Substitutions in a minibinder against an ASCH domain-containing protein

The target is an ASCH domain-containing protein from the TACK group.

Target sequence: MQKKLKFKGKYKEALISGRKKTTLRLSTELKPGDIVILEAGEEELGEAVIERVLDIRIEELTDKHAAEDGFSSKAELLRELKSIYGSSVLREGTRLKLIKFELRKGEVGEK

Starting binder sequence: MSIYERFLRELLTDPDFRERALLDLAEAFQRFARARGEPVPPEWSREEREAFRKKTLIQLDDALGGV

Structure prediction before any mutation:
């Protein structure tokens, strides 16, 4: 069964450009090697391979994590997490799934 | 619409409800259902509560798009 990994439409450009190559979720069944369809808004972007799925605590997030997630800073990433999940997500010890993926752009022009 | 689907809709549309519900999703669902006169088991096992949390978080993240 083909899984979808869904994103807000505002991440479309970052996903296509490769600037966003991770996503943070509270839970996932995805495993390294899984092939998923990336979807931003209601627009399918193509297939991606899941490269890594890591447990990470909120206090372990860095500016590098934020950049790979498509944000300009850790502060911006944390604001988005708070906006979605509320301020409790920012408590020390909160665990997240850091999912690294690679969009397979070789499907451009494929019919 | 099932009581669970109504619960998910509330999680998706009310950020304050979502924040409080995320503290304990199984308890939040049971309270949500009882407040609306819907039957739910009075007590779930630890395993049932964890399964409910995992299922609900995955659906929530799929709908919200994660970060």
């Amino acid at each position: 069964m083909q899984k979808k990994l869904k994103f807000k439409g505002k991440y479309k450009e970052a996903l296509i450009s490769g600037r966003k190559k991770t996503t943070l979720r509270l839970s996932t069944e995805l495993k390294p090697g899984d092939i998923v369809i990336l979807e931003a808004g209601e627009e399918e972007l193509g297939e991606a391979v899941i490269e890594r799925v890591l447990d990470i605590r909120i206090e372990e997030l860095t500016d590098k994590h934020a950049a790979e997630d498509g944000f300009s800073s850790k502060a911006e990433l944390l604001r988005e997490l708070k906006s979605i999940y509320g301020s409790s997500v920012l408590r020390e010890g909160t665990r997240l799934k850091l999912i690294k993926f690679e969009l397979r752009k070789g499907e451009v022009g494929e019919k | 619409m099932s009581i669970y689907e109504r619960f998910l809709r509330e999680l998706l549309t009310d950020p304050d409800f979502r924040e409080r519900a995320l503290l304990d999703l199984a308890e939040a669902f049971q309270r949500f259902a009882r407040a609306r006169g819907e039957p739910v088991p009075p007590e779930w096992s630890r395993e049932e509560r964890e399964a409910f949390r995992k299922k609900t978080l995955i659906q929530l993240d799929d709908a919200l798009g994660g970060v």

All structures and binding outcomes described here are computational predictions, and none has been measured.

1. The first variant changes binder Glu27 to Asp, and predicted affinity stays about level with the starting design. Neither side chain makes steady contact with the target from this position in helix 3, which may be why shortening it while keeping the charge matters so little. The starting design is retained.

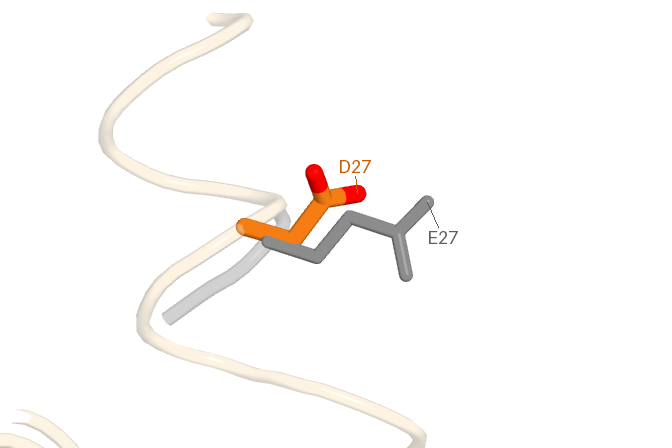
Glu27 to Asp, with the old side chain gray and the new one orange; target residues are blue in close-ups, though none is near enough to appear here. Here and below, any dashes link polar atoms that lie close in one sampled model; the discussion ignores those that don't recur across predictions.

2. Binder Glu19 to Leu, Asp61 to Gln and Leu64 to Tyr are made together, and predicted affinity falls sharply. In the starting design, Glu19 hydrogen-bonds to target Ser87 and Ser88, Asp61 hydrogen-bonds to target Tyr85 and the backbone of target Leu26, and Leu64 rests against target Ile84. The variant cannot be placed reliably on the target, so its contacts are unknown and no single substitution can be blamed. All three are dropped.

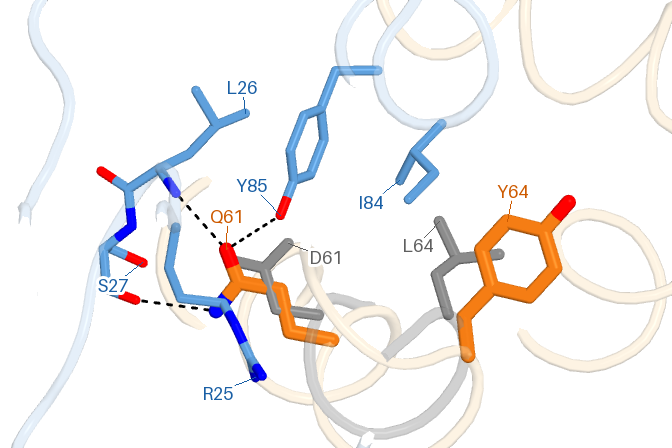
Asp61 to Gln and Leu64 to Tyr, with target Arg25, Leu26, Ile84 and Tyr85.

3. Changing the binder's last residue, Val67 to Ala, leaves predicted binding about the same. Valine touches target Phe71, Glu80 and Leu81, whereas alanine reaches only Leu81. Both use their backbone to hydrogen-bond with target Lys20, Thr23 and Leu24, suggesting that the main chain matters more here than side-chain size. Val67 stays.

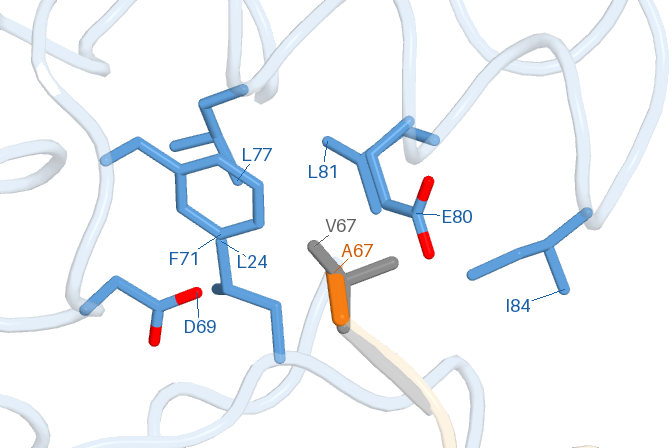
Val67 to Ala, with target Leu24, Phe71, Glu80 and Leu81.

4. With binder Leu12 to Ile, predicted affinity rises. Neither residue has a steady contact with the target from helix 1, so the contacts do not explain the gain, though an effect on the binder's own packing is possible. Ile12 is carried forward in the best design so far.

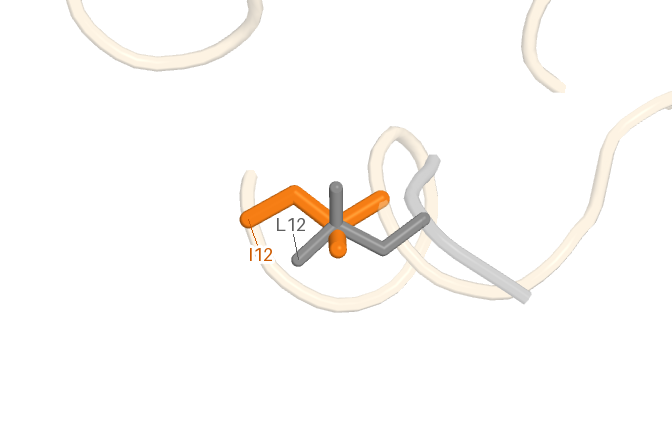
Leu12 to Ile, with no target residue near enough to be shown.

5. A variant combining binder Glu19 to His, Leu57 to Phe and Ile58 to Asn roughly matches the best design so far in silico. His19 trades hydrogen bonding with target Ser87 for bonds to the backbone of target Ser83, Ile84 and Gly86. Phe57 lies against target Leu26 and Ser27, as leucine did. Asn58 hydrogen-bonds to target Ser27 and Thr28 but lacks isoleucine's contact with Glu29. Elsewhere, binder Val67 reaches target Leu77, and binder Leu22 leaves target Leu26. Gains and losses may cancel, and the set is not adopted.

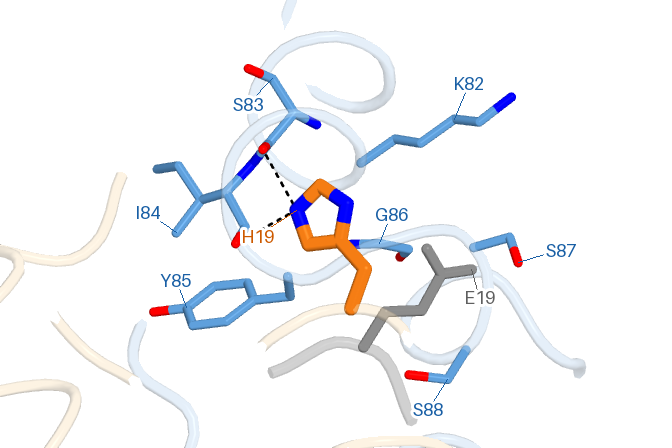
Glu19 to His, with the target stretch from Lys82 through Ser88.

6. The binder substitution Arg18 to Tyr, in helix 2, is expected to hurt binding. Arginine donates a hydrogen bond to the backbone of target Ile84, while tyrosine instead leans on target Tyr85. Binder Leu22 also loses contact with target Leu26 and Tyr85. New contacts made by binder Asp61 and Val67 apparently fail to compensate, and Arg18 is kept.

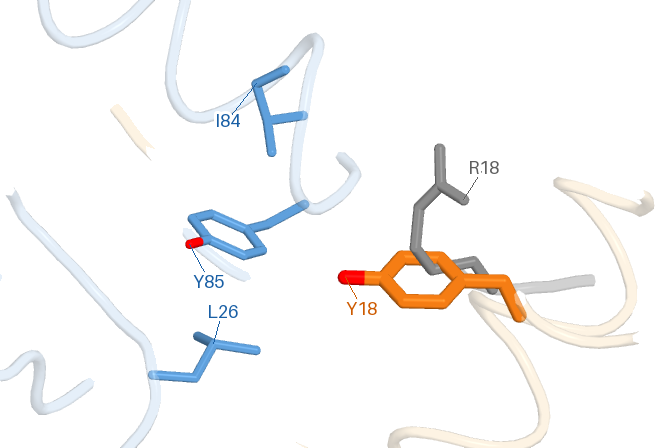
Arg18 to Tyr, with target Leu26, Ile84 and Tyr85.

7. In binder helix 4, Asp61 to Glu makes little difference to predicted affinity. The longer side chain preserves the hydrogen bonds to target Tyr85 and the target Leu26 backbone and adds packing against those residues, while binder Ile58 loses touch with target Thr28. The site seems to accept a carboxylate at either length. Asp61 remains.

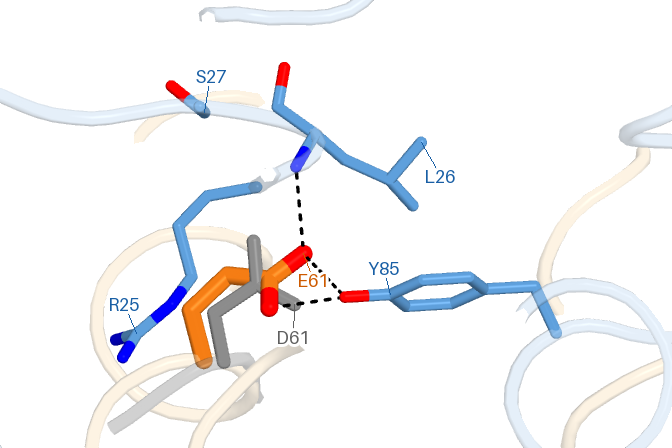
Asp61 to Glu, with target Arg25, Leu26, Ser27 and Tyr85.

8. The variant with binder Leu8 to Met, Glu19 to Ala and Ala26 to Val is predicted to bind more tightly. Binder positions 8 and 26 have no steady target contact before or after. Ala19 gives up glutamate's hydrogen bonding with target Ser87 and only grazes target Tyr85, Gly86 and Ser88. A small residue may sit more easily against this stretch, but the contacts offer no clear explanation and no substitution is tested alone. All three enter the best design so far.

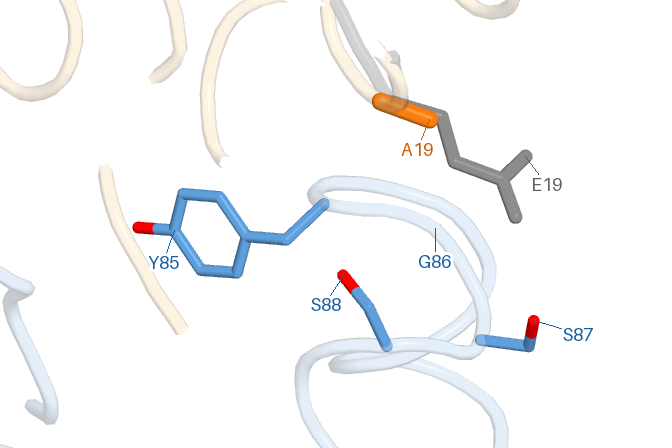
Glu19 to Ala, with target Tyr85, Gly86, Ser87 and Ser88.

9. Binder Leu22 to Phe, Leu57 to Tyr and Asp61 to Tyr together underperform severely in silico. All three original residues contact target Leu26, and Leu22 and Asp61 also meet target Tyr85. Aromatic rings might crowd this shared patch, but the variant yields no dependable bound arrangement in which to check. The set is discarded.

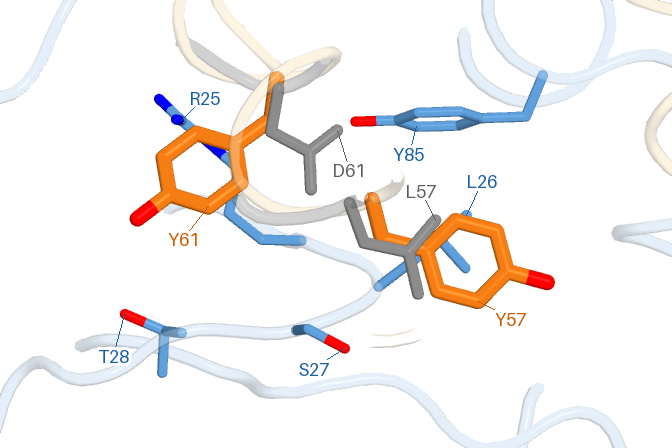
Asp61 to Tyr and Leu57 to Tyr, with target Arg25, Leu26, Ser27, Thr28 and Tyr85.

10. When binder Asp61 to Tyr is made alone, predicted affinity falls steeply. Aspartate sits against target Arg25 and hydrogen-bonds to target Leu26 and Tyr85, but with tyrosine the binder's placement is uncertain. A bulky, neutral ring probably cannot stand in for the compact carboxylate. This substitution could account for the previous result, although that does not show the other two to be harmless. Asp61 is kept.

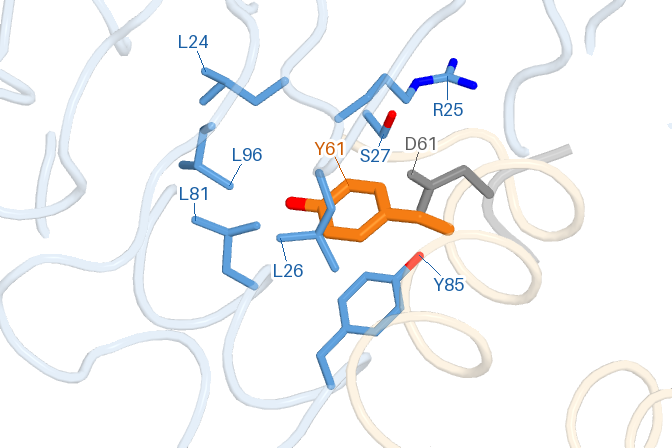
Asp61 to Tyr, with target Leu24, Arg25, Leu26, Leu81 and Tyr85.

11. The variant carrying binder Leu57 to Glu, in helix 4, outperforms the best design so far in silico. Leucine simply rests against target Leu26 and Ser27, whereas glutamate keeps the Leu26 contact and hydrogen-bonds to Ser27. A carbon stem with a polar tip plausibly suits this pairing of a hydrophobic and a polar residue. In addition, the backbone of binder Ala19 now bonds to target Ser88, and binder Asp61 settles against target Leu26. Glu57 is carried forward.

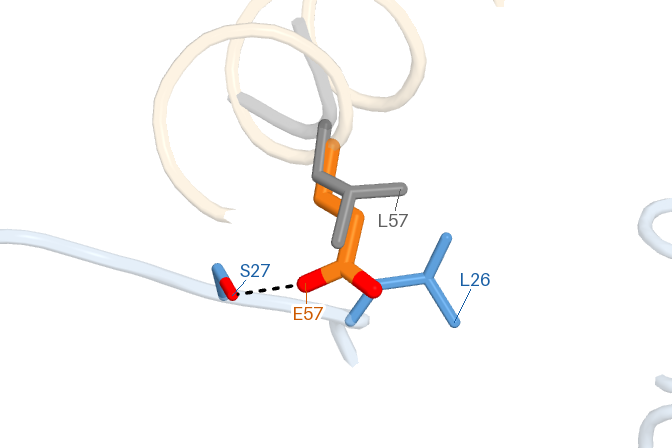
Leu57 to Glu, with target Leu26 and Ser27.

12. With Asp61 to Ile, the binder is predicted to bind much more weakly. Isoleucine fits against target Arg25, Leu26 and Tyr85, but its hydrocarbon side chain cannot reproduce aspartate's hydrogen bonds to Tyr85 and the Leu26 backbone. Covering these polar groups without giving them a partner is the likely cost. The substitution is dropped.

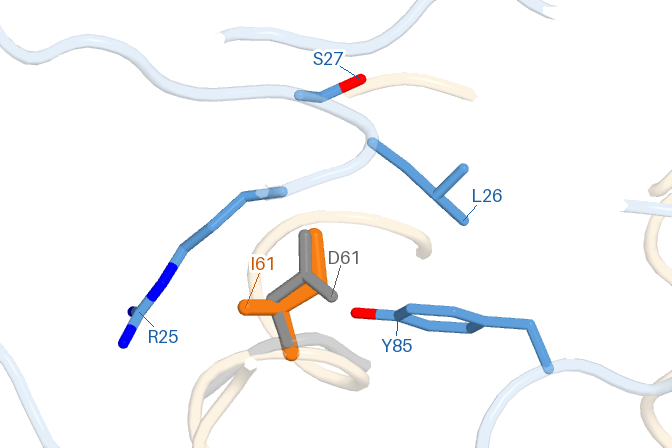
Asp61 to Ile, with target Arg25, Leu26, Ser27 and Tyr85.

13. Binder Arg18 to Tyr is tried again, now alongside Met8, Ala19, Val26 and Glu57, and is expected to hurt binding greatly. As before, contact with target Tyr85 replaces the hydrogen bond to the target Ile84 backbone. Binder Ala19 and Glu57 also lose their bonds to target Ser88 and Ser27, respectively, and binder Leu22 parts from target Leu26. Despite gains at binder Asp61 and Val67, this wider disturbance may explain the larger penalty. Arg18 stays.

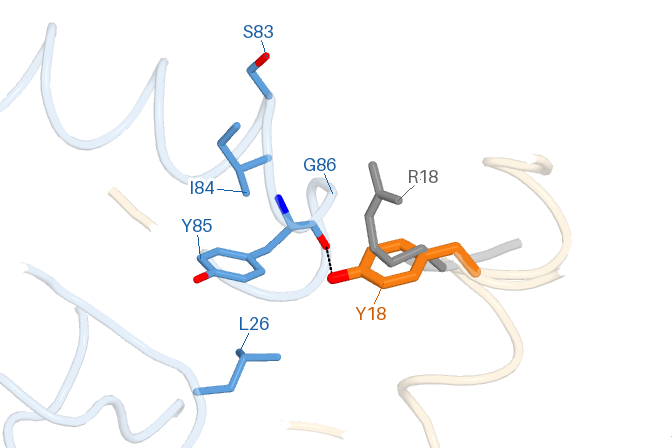
Arg18 to Tyr, with target Leu26, Ser83, Ile84, Tyr85 and Gly86.

14. For binder Ala19 to Leu, predicted affinity falls. Both residues touch target Gly86, but with leucine the binder backbone no longer hydrogen-bonds to target Ser88. Histidine was tolerated here in an earlier combination, so size alone may not be the cause; the branched side chain may shift the backbone in this setting. Ala19 is retained.

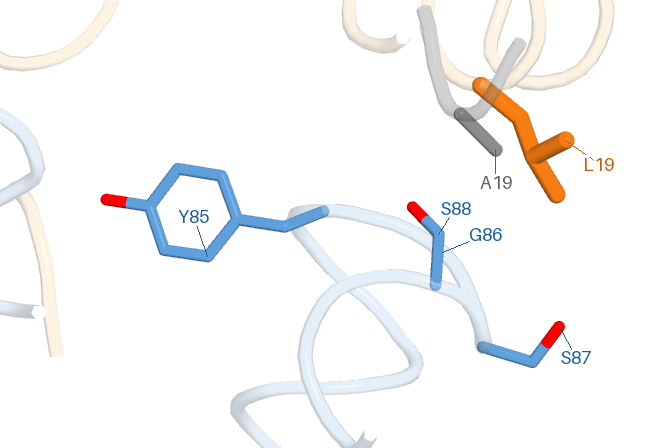
Ala19 to Leu, with target Tyr85, Gly86, Ser87 and Ser88.

15. Combining binder Arg18 to Glu, Leu22 to Ile and Leu60 to Phe gives a variant predicted to bind far more weakly. Glu18 and Ile22 make no steady target contact, giving up the bond to target Ile84 and the packing against target Leu26 and Tyr85. Binder Ala19 also loses its bond to target Ser88. Phe60 reaches target Ile84 and Tyr85, where leucine only brushed target Leu26. The losses along helix 2 probably outweigh that gain, though the effects cannot be separated. None is kept.

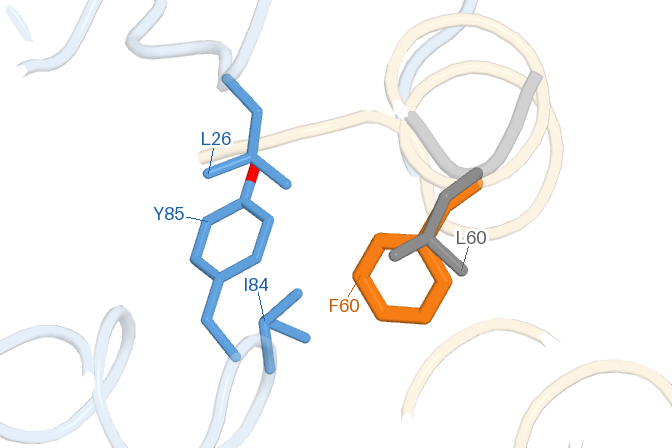
Leu60 to Phe, with target Leu26, Ile84 and Tyr85.

16. Binder Lys54 to His, in helix 4, is about neutral for predicted binding. Lysine only skims target Ser27, while histidine hydrogen-bonds to it and lies against target Glu29. These added contacts may be worth little more than the interactions with water they replace. Lys54 remains.

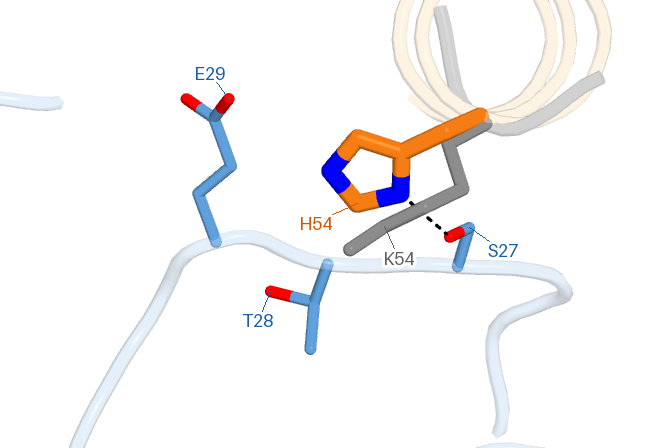
Lys54 to His, with target Ser27, Thr28 and Glu29.

17. With binder Arg18 to Trp, Arg53 to Ser and Asp61 to Ile, the design underperforms by a wide margin in silico. Arg53 has only a glancing contact with target Ser27, but Arg18 and Asp61 hydrogen-bond to the target backbone. No trustworthy complex emerges for the variant. Ile61 was already very costly alone and probably contributes here. The set is rejected.

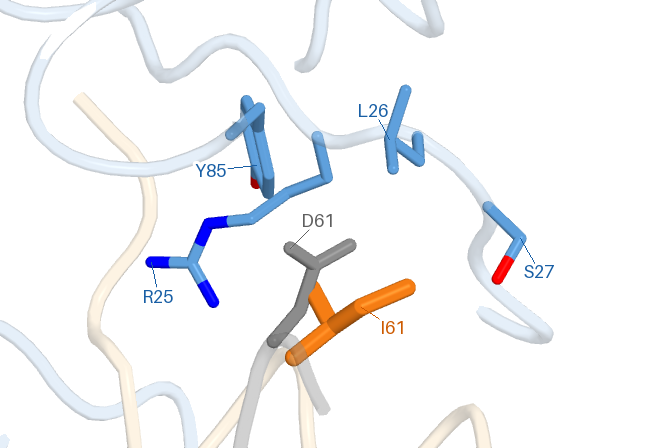
Asp61 to Ile, with target Arg25, Leu26, Ser27 and Tyr85.

18. On its own, binder Arg18 to Trp makes predicted affinity fall sharply. Like tyrosine, tryptophan lies against target Tyr85 and loses the bond to the target Ile84 backbone. Binder Asp61 gains a bond to the target Ser27 backbone, but binder Ala19 loses its bond to target Ser88 and binder Leu22 leaves target Leu26. Aromatic packing again seems a poor exchange for arginine's long, flexible hydrogen-bond donor, and Arg18 is kept.

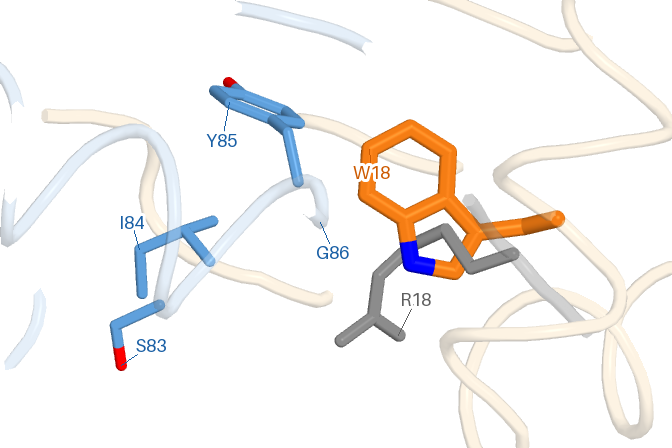
Arg18 to Trp, with target Ser83, Ile84, Tyr85 and Gly86.

The best design overall is variant 11, which is predicted to bind far more tightly than the starting design and has a confidently modelled interface. It carries Leu8 to Met, Leu12 to Ile, Glu19 to Ala, Ala26 to Val and Leu57 to Glu.

Final binder sequence: MSIYERFMRELITDPDFRARALLDLVEAFQRFARARGEPVPPEWSREEREAFRKKTEIQLDDALGGV

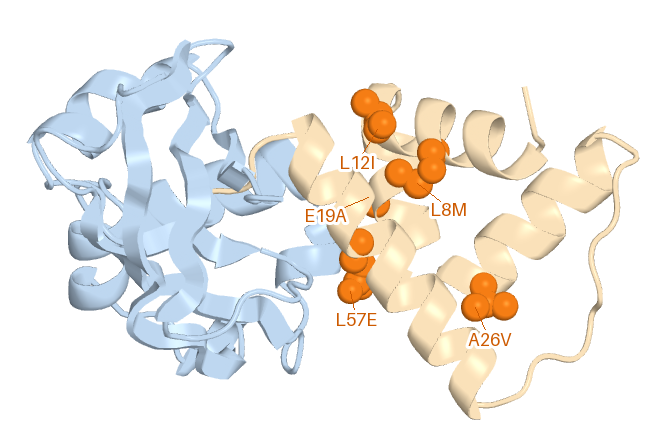
The final complex, with the target pale blue, the binder pale orange and the side chains that differ from the start as orange spheres.

The predictions favor a binder that uses helices 2 and 4 to pack around target Leu26, Ile84 and Tyr85 while hydrogen-bonding to the nearby backbone. At binder position 61 they favor a carboxylate, Asp or Glu, to partner target Tyr85 and the target Leu26 backbone. At binder position 18 they favor Arg, which reaches the backbone of target Ile84. Glu is preferred to Leu at binder position 57, beside target Ser27, and Ala to Leu at binder position 19, where the main chain approaches target Ser88.

Hydrophobic binder residues Leu22, Leu23, Ile58 and Leu64 supply the surrounding packing, although none is varied alone. The binder's tail, at Gly65 and Val67, adds backbone hydrogen bonds and accepts Ala at its end. Away from the interface, Ile is favored at binder position 12, while Met8 and Val26 are supported only in combination with Ala19.

The predictions argue most strongly against aromatic residues at binder position 18 and against Tyr or Ile at binder position 61. At these positions, added packing is not expected to make up for lost hydrogen bonds to the target.